Side-chain replacements in an antibody Fv directed at a PqqD family protein

An arginine near the end of a helix, one turn beyond an aspartate, marks the site examined here on a PqqD family protein from Thermomonas sp. All structures and effects on binding were computed, and none was tested experimentally.

The target sequence was: MEHRRLRRSPDALATQVDGDIMMLVLSTGMYHSLSGVAARIWEVLETPSTLDEISARIAEEYGVSLEQCRMDTQAFLADLSRAGLVDDFA

The starting Fv was: VH: EVQLVESGGGLVQPDGSLRLSCAVSGYTIGIGQTLNWIRQTPGKGLEWVASVLAYGWPDYNPSVKGRITISRDGSKNTFYLQMNSLRAEDTAVYYCAKEDVEGFIFWFDVWGQGTLVTVSS VL: DIQLTQSPSSLSASVGDRVTITCRASKSLRFFGNNQLNWYQQKPGRAPKLLIYAASNLQSGVPSRFSGSGSGTDFTLTISSLQPEDFATYYCQQSKKSLLTFGQGTKVEIK

Predicted complex (target, then binder):
């Protein structure tokens, strides 16, 4: 599970506005806005990535413990999946 | 031990407002902590109402969007549900529930005892 | 939207009986090879209590007579030997997609 790659869903349209990311989920019509670390995680997902790859990059960039970062990133990626914004790259 | 205690329920008139609180003990609310509000009408099933997701991202059941705001206050270790423009169909027991995650699978592992909201005409 | 339909709506059984409750989802609950379906027990006047997560994983502290099985759209909660304290209503719940949904519940009465 931790070794599976996540990708941005093709159902998600996103654009960057002043460091924030504005997103529309096509199938639901729901809008979302990401900022800060959340926006950075979305940028990393420009390339299909594993939880461990994302966590390591975010922990280094923000100077936080890898253990806490992995937990927070895991919760966020599950939320993105719940919202239809990421899926399994397989 | 994680415990959740809801408060703020009561009797309210239609179009009234209430603020429900979920006091958390046994852990400190952080950025990655997700909490949900779920309601149950008397004699009926369970309905998800709203979530505060990781990084503070709120999500709402469409049936309550625009009338309900979920938020958190880490300094008080408390989550809130602000309910406005209340209707008879909002009468329910409101639970807060802690989300737990493994991989990308999640569930509600700890629930509060619930607080009753009654909207009378 | 993912709708969950439980069957039966209610049942009566004797202590020691094997009890089976089904939950059918309107769409597959699979994600990364796992199923986003949970089971809860609720006794009168109390909050729901988690029994099974991700279709088949037994929550800590839940008796081993409870088990879950199934995949995709069809799921089963089994109580292998019903006990008097198992009188309750049981709910399935999906967490695959936002608008999180619950089944309508199954009331188990012990005769």
């Amino acid at each position: 599970m931790e070794h599976r790659r996540l990708r941005r869903s093709p159902d998600a349209l996103a654009t960057q506005v002043d460091g924030d990311i504005m997103m529309l989920v096509l199938s639901t019509g729901m809008y979302h806005s990401l900022s800060g670390v959340a926006a950075r995680i979305w940028e990393v997902l420009e390339t299909p990535s594993t939880l461990d790859e994302i966590s390591a990059r975010i922990a280094e960039e923000y100077g936080v413990s890898l253990e806490q970062c992995r937990m927070d990133t895991q919760a966020f990626l599950a939320d993105l999946s719940r919202a239809g914004l990421v899926d399994d790259f397989a | 031990e994680v415990q959740l205690v809801e408060s703020g329920g009561g009797l309210v008139q239609p179009d009234g407002s209430l603020r429900l609180s979920c006091a958390v003990s046994g852990y400190t609310i952080g950025i990655g902590q997700t909490l949900n509000w779920i309601r149950q009408t008397p004699g009926k099933g369970l309905e998800w109402v709203a979530s505060v997701l990781a990084y503070g991202w709120p999500d709402y059941n469409p049936s309550v969007k625009g009338r309900i705001t979920i938020s958190r206050d880490g300094s008080k270790n408390t989550f809130y549900l602000q309910m406005n423009s209340l209707r008879a169909e909002d009468t329910a027991v409101y639970y807060c529930a802690k989300e737990d995650v493994e991989g990308f699978i999640f569930w509600f592992d700890v629930w509060g005892q619930g607080t009753l909201v009654t909207v009378s005409s | 939207d993912i709708q969950l339909t439980q069957s039966p709506s209610s049942l009566s059984a004797s202590v020691g009986d094997r009890v089976t409750i089904t939950c059918r989802a309107s769409k597959s609950l699979r994600f990364f090879g796992n199923n986003q379906l949970n089971w809860y027990q609720q006794k009168p006047g109390r909050a729901p209590k988690l029994l099974i997560y991700a279709a088949s994983n037994l929550q800590s502290g839940v008796p081993s007579r409870f088990s879950g099985s199934g995949s995709g759209t069809d799921f089963t909660l089994t109580i292998s030997s019903l006990q008097p304290e198992d009188f309750a209503t049981y709910y399935c719940q999906q967490s695959k997609k936002s608008l999180l949904t619950f089944g309508q519940g199954t009331k188990v009465e012990i005769k």

Numbering is sequential along each chain, and target residues carry no chain label. Each candidate was built on the running best and compared with it.

The starting Fv had no reliable pose, so its contacts were unknown. The first candidate combined heavy-chain G32N/Y55H, in CDR-H1 and CDR-H2, with light-chain S98W in CDR-L3. The predicted result was that binding deteriorated. No dependable pose emerged to explain why.

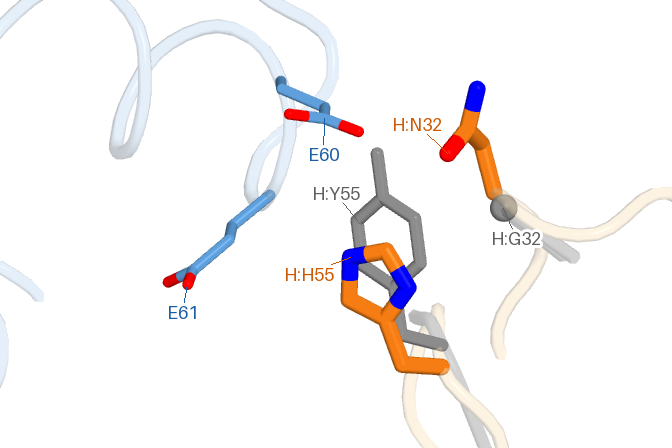
Heavy-chain G32N/Y55H with target E60 and E61, old side chains in gray, new ones in orange and target residues in blue. These views use one predicted model apiece and draw its polar contacts as dashes; some don't hold up in repeat predictions, and the text doesn't count them.

Heavy-chain G32V/A54D/Y55N put a branched side chain in CDR-H1 and two polar ones in CDR-H2. In the model, this appeared to leave the Fv worse at binding. Its placement remained uncertain.

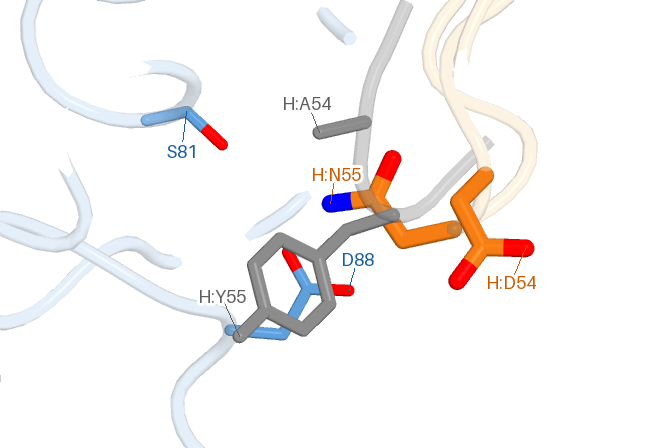
Heavy-chain A54D/Y55N with target S81 and D88.

Heavy-chain G103T/F106W enlarged two CDR-H3 residues, alongside light-chain K97M in CDR-L3. The prediction was a worse binder, again without trustworthy contacts to interpret.

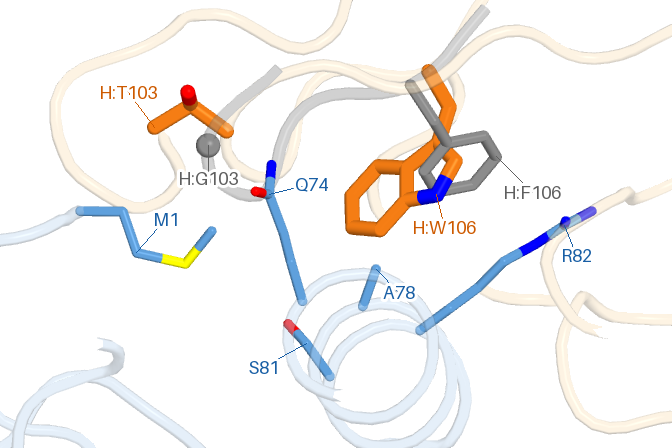
Heavy-chain G103T/F106W with target M1, Q74, A78, S81 and R82.

Heavy-chain D100E/G103D lengthened one CDR-H3 acid and added another, while light-chain S98A removed a hydroxyl. Swapped into the running best, these changes greatly boosted predicted binding and were kept. In the now credible pose, heavy-chain D103 formed a salt bridge with R4, light-chain A98 rested against A83, and heavy-chain E100 made no consistent contact. Charge pairing and a close nonpolar fit may both have helped, but their contributions could not be separated.

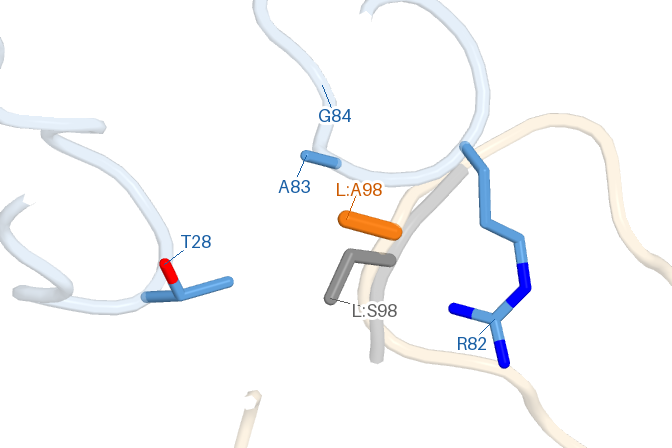
Light-chain S98A with target T28, R82, A83 and G84.

Heavy-chain Y55W/F106R came with light-chain A98V. Heavy-chain Y55 had lain against L34, A38, F76 and D79, heavy-chain F106 against A78 and R82, and light-chain A98 against A83. According to the structural model, binding decreased sharply. The pose became unreliable, perhaps through crowding or the placement of a positive charge beside R82.

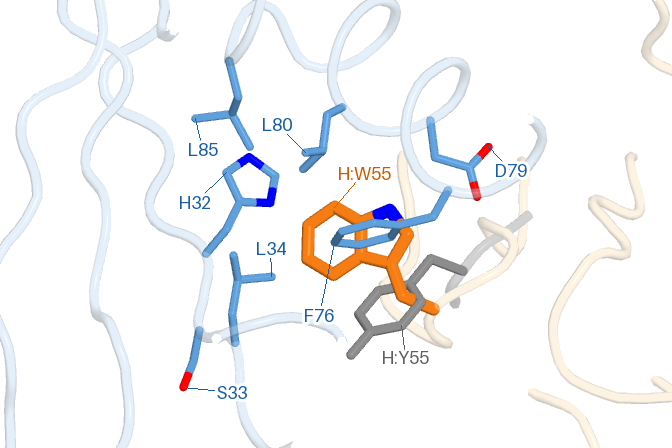
Heavy-chain Y55W with target H32, L34, F76 and D79.

Light-chain F32Y added a hydroxyl to a CDR-L1 ring that touched R4, R5, L6 and D88, with a backbone hydrogen bond to D88. The computed verdict was that binding improved, and the replacement was retained. The tyrosine touched only R4 and D88, and the pose shifted. Heavy-chain N36 and S51 lost hydrogen bonds to R82, heavy-chain L53 moved from R82 to D79, and heavy-chain A54 met A75 and F76. A more polar ring may suit its charged neighbours, although the gain could equally reflect the reseating of CDR-H2.

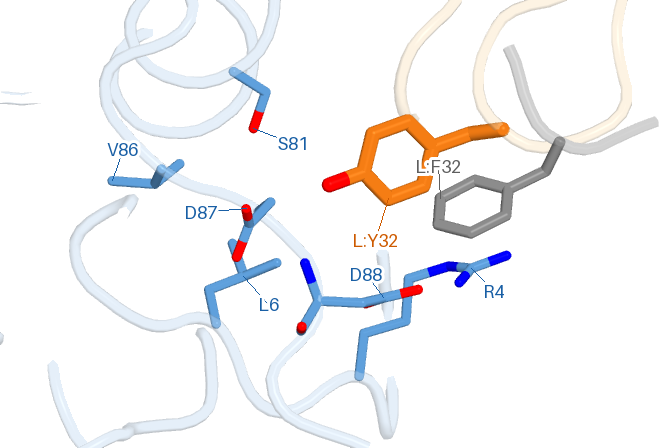
Light-chain F32Y with target R4, L6, S81 and D88.

Heavy-chain D103V/F106Y was paired with light-chain Y32L. Heavy-chain D103 by then touched M1 and hydrogen-bonded to its backbone, heavy-chain F106 lay on A78 and R82, and light-chain Y32 on R4 and D88. The modelled Fv appeared much worse at binding. No secure pose remained, possibly because aliphatic side chains had replaced two residues facing polar groups.

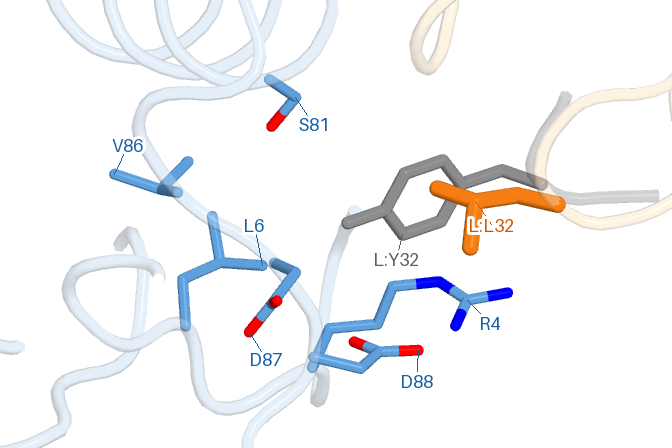
Light-chain Y32L with target R4, L6, S81 and D88.

Heavy-chain W57V/E99D and light-chain K96W formed the next candidate. Heavy-chain W57, in CDR-H2, had covered H32, L34, F76, D79, L80, A83 and L85. Heavy-chain E99, in CDR-H3, had formed a salt bridge with R82 while lying near D79, and light-chain K96 had grazed R82. The forecast was a far worse binder. The pose was no longer dependable, plausibly because valine could not cover so broad a patch and aspartate had less reach.

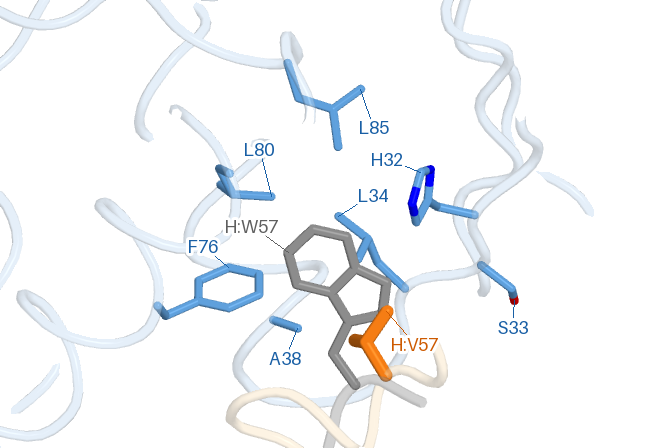
Heavy-chain W57V with target H32, L34, F76, L80 and L85.

Heavy-chain I31S/Y55M accompanied light-chain N34K in CDR-L1. Heavy-chain Y55 now sat among V37, A38, I41, D72, T73 and F76, hydrogen-bonding to T73 and the C69 backbone. Heavy-chain I31, in CDR-H1, only brushed V37, and light-chain N34 had no stable partner. Introduced together, the changes severely impaired predicted binding. No firm pose survived, and the tyrosine was the likeliest loss, since methionine offers neither ring nor hydroxyl.

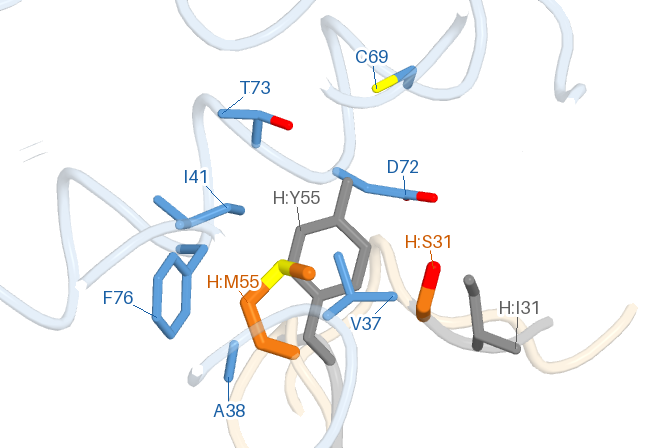
Heavy-chain I31S/Y55M with target V37, I41, C69, T73 and F76.

Heavy-chain I31A/D59S and light-chain K97D altered residues that lightly touched V37, H32 and R82, respectively. The structural model indicated increased binding, and all three were carried forward. Heavy-chain A31 grazed D72, heavy-chain S59 had no regular contact, and light-chain D97 still only brushed R82. Heavy-chain Y55 lost its bond to C69, and light-chain L100 its packing on R82. These contacts did not explain the gain, though reversing a positive charge near R82 may have helped.

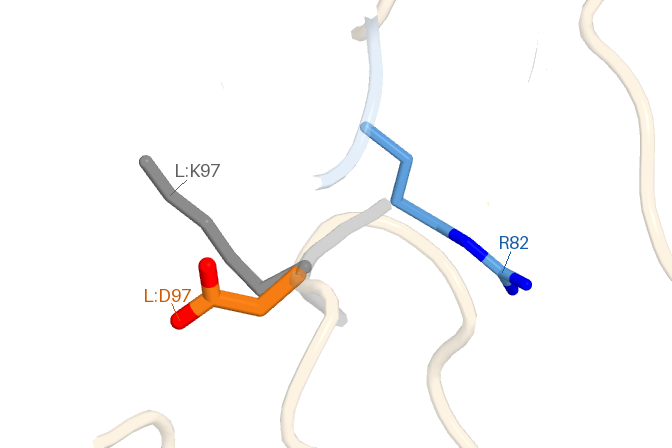
Light-chain K97D with target R82.

Heavy-chain D103H replaced the acid that touched M1 and bonded to its backbone. The prediction here was that binding held about steady, and the aspartate stayed. Histidine merely skimmed M1, Q74 and A78, while heavy-chain Y55 lost a hydrogen bond to the T73 backbone. Neither the acid nor its bond to M1 therefore seemed essential in this pose.

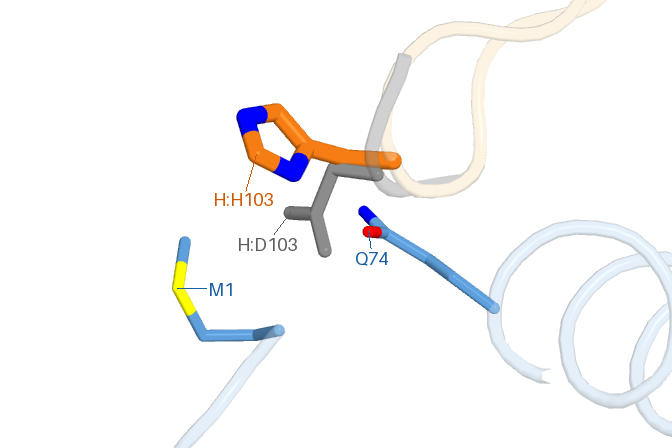
Heavy-chain D103H with target M1 and Q74.

Heavy-chain L53V and light-chain Y32H/L100P changed, respectively, a contact with D79, the ring against R4 and D88, and a marginal contact with R82. In the model, this left the Fv worse at binding. Valine and proline kept their predecessors' contacts, whereas histidine exchanged packing for hydrogen bonds to R4 and S81. Heavy-chain Y55 lost its T73 backbone bond and heavy-chain W57 left A83, suggesting that the new bonds did not compensate for a looser fit.

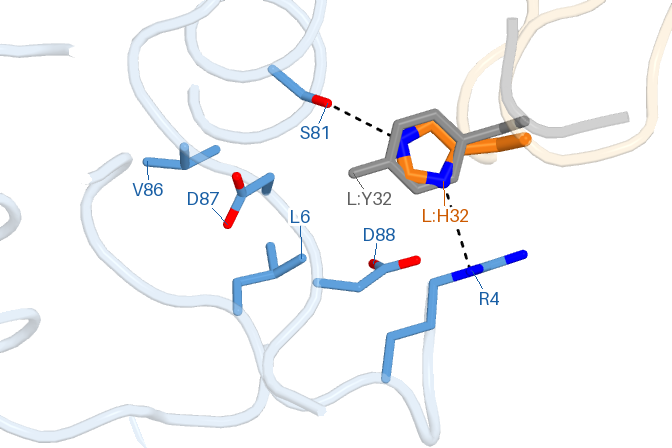
Light-chain Y32H with target R4, S81 and D88.

Heavy-chain Y55V/F106D was combined with light-chain Y32H. Heavy-chain Y55 had occupied its pocket around T73, heavy-chain F106 had spanned A78, D79 and R82, and light-chain Y32 had met R4 and D88. The computed outcome was a much worse binder. Valine reached only A38 and F76, and histidine hydrogen-bonded to S81 and D88. The aspartate paired with R82 but lay close to D79, so lost aromatic packing and repulsion probably outweighed the salt bridge.

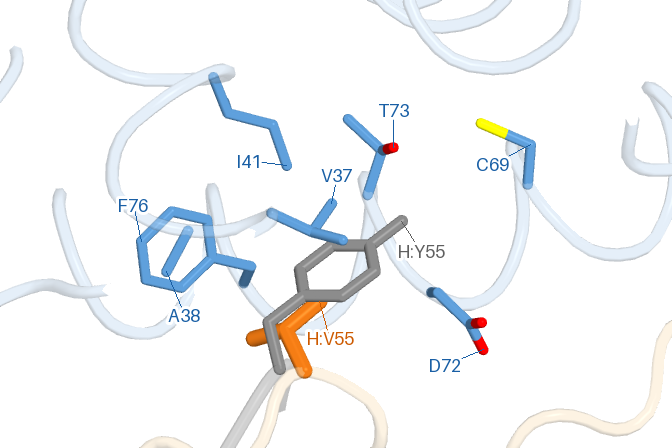
Heavy-chain Y55V with target A38, I41, T73 and F76.

Heavy-chain F106L and light-chain Y32F/D97F replaced the ring over A78, D79 and R82, the tyrosine on R4 and D88, and the acid grazing R82. Placed in the running best, they greatly weakened predicted binding. Leucine missed D79, light-chain F32 gained L6 and a backbone bond to R4, and light-chain F97 hardly met R82. Despite new contacts elsewhere, heavy-chain Y55 lost all contact with T73, which may have been the greater cost.

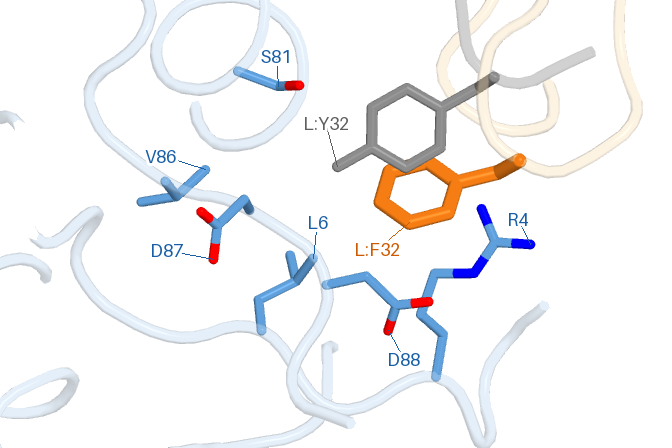
Light-chain Y32F with target R4, L6 and D88.

Heavy-chain F106L was also tried with light-chain Y32G/S95R, changing the same two rings and a CDR-L3 serine that brushed R82. According to the model, binding decreased. Leucine touched only R82, and glycine made no lasting contact. Light-chain R95 formed a salt bridge with D79 and a backbone bond to R82, but brought their like charges together. Heavy-chain E99 lost its R82 salt bridge and heavy-chain D103 left M1, so the new pairing apparently came at the expense of existing ones.

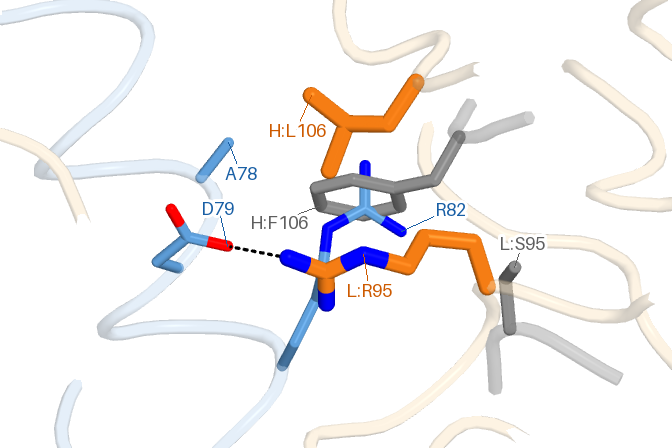
Heavy-chain F106L and light-chain S95R with target A78, D79 and R82.

The best design overall carried heavy-chain I31A/D59S/D100E/G103D and light-chain F32Y/K97D/S98A. It had a confidently modelled interface and was predicted to bind far better than the starting Fv.

Its sequence was: VH: EVQLVESGGGLVQPDGSLRLSCAVSGYTIGAGQTLNWIRQTPGKGLEWVASVLAYGWPSYNPSVKGRITISRDGSKNTFYLQMNSLRAEDTAVYYCAKEEVEDFIFWFDVWGQGTLVTVSS VL: DIQLTQSPSSLSASVGDRVTITCRASKSLRFYGNNQLNWYQQKPGRAPKLLIYAASNLQSGVPSRFSGSGSGTDFTLTISSLQPEDFATYYCQQSKDALLTFGQGTKVEIK

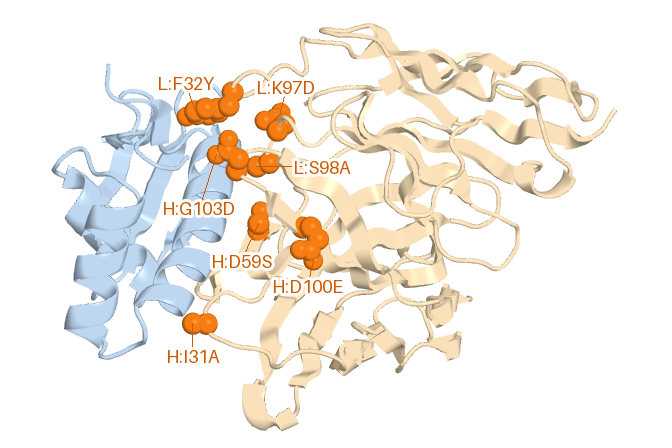
The final complex, with the target in pale blue, the Fv in pale orange and side chains that differ from the start as orange spheres.

The predictions favored aromatic coverage of the helix bearing R82 and its flanks, although most replacements were tested in groups. The interface rested on heavy-chain Y55, supplying a ring and hydrogen bonds around T73, heavy-chain W57 across L34, F76 and L80, and heavy-chain F106 over A78, D79 and R82. Heavy-chain F104 and light-chain F31 added rings near S81, and heavy-chain E99 provided an acid for R82. Tyrosine was preferred at light-chain 32, beside R4 and D88, and a small alanine at light-chain 98 fitted against A83, while heavy-chain 103 accepted aspartate or histidine. The models argued against shrinking the central aromatics, loosening the hold on T73, or adding charges between D79 and R82, where attraction to one brought repulsion from the other.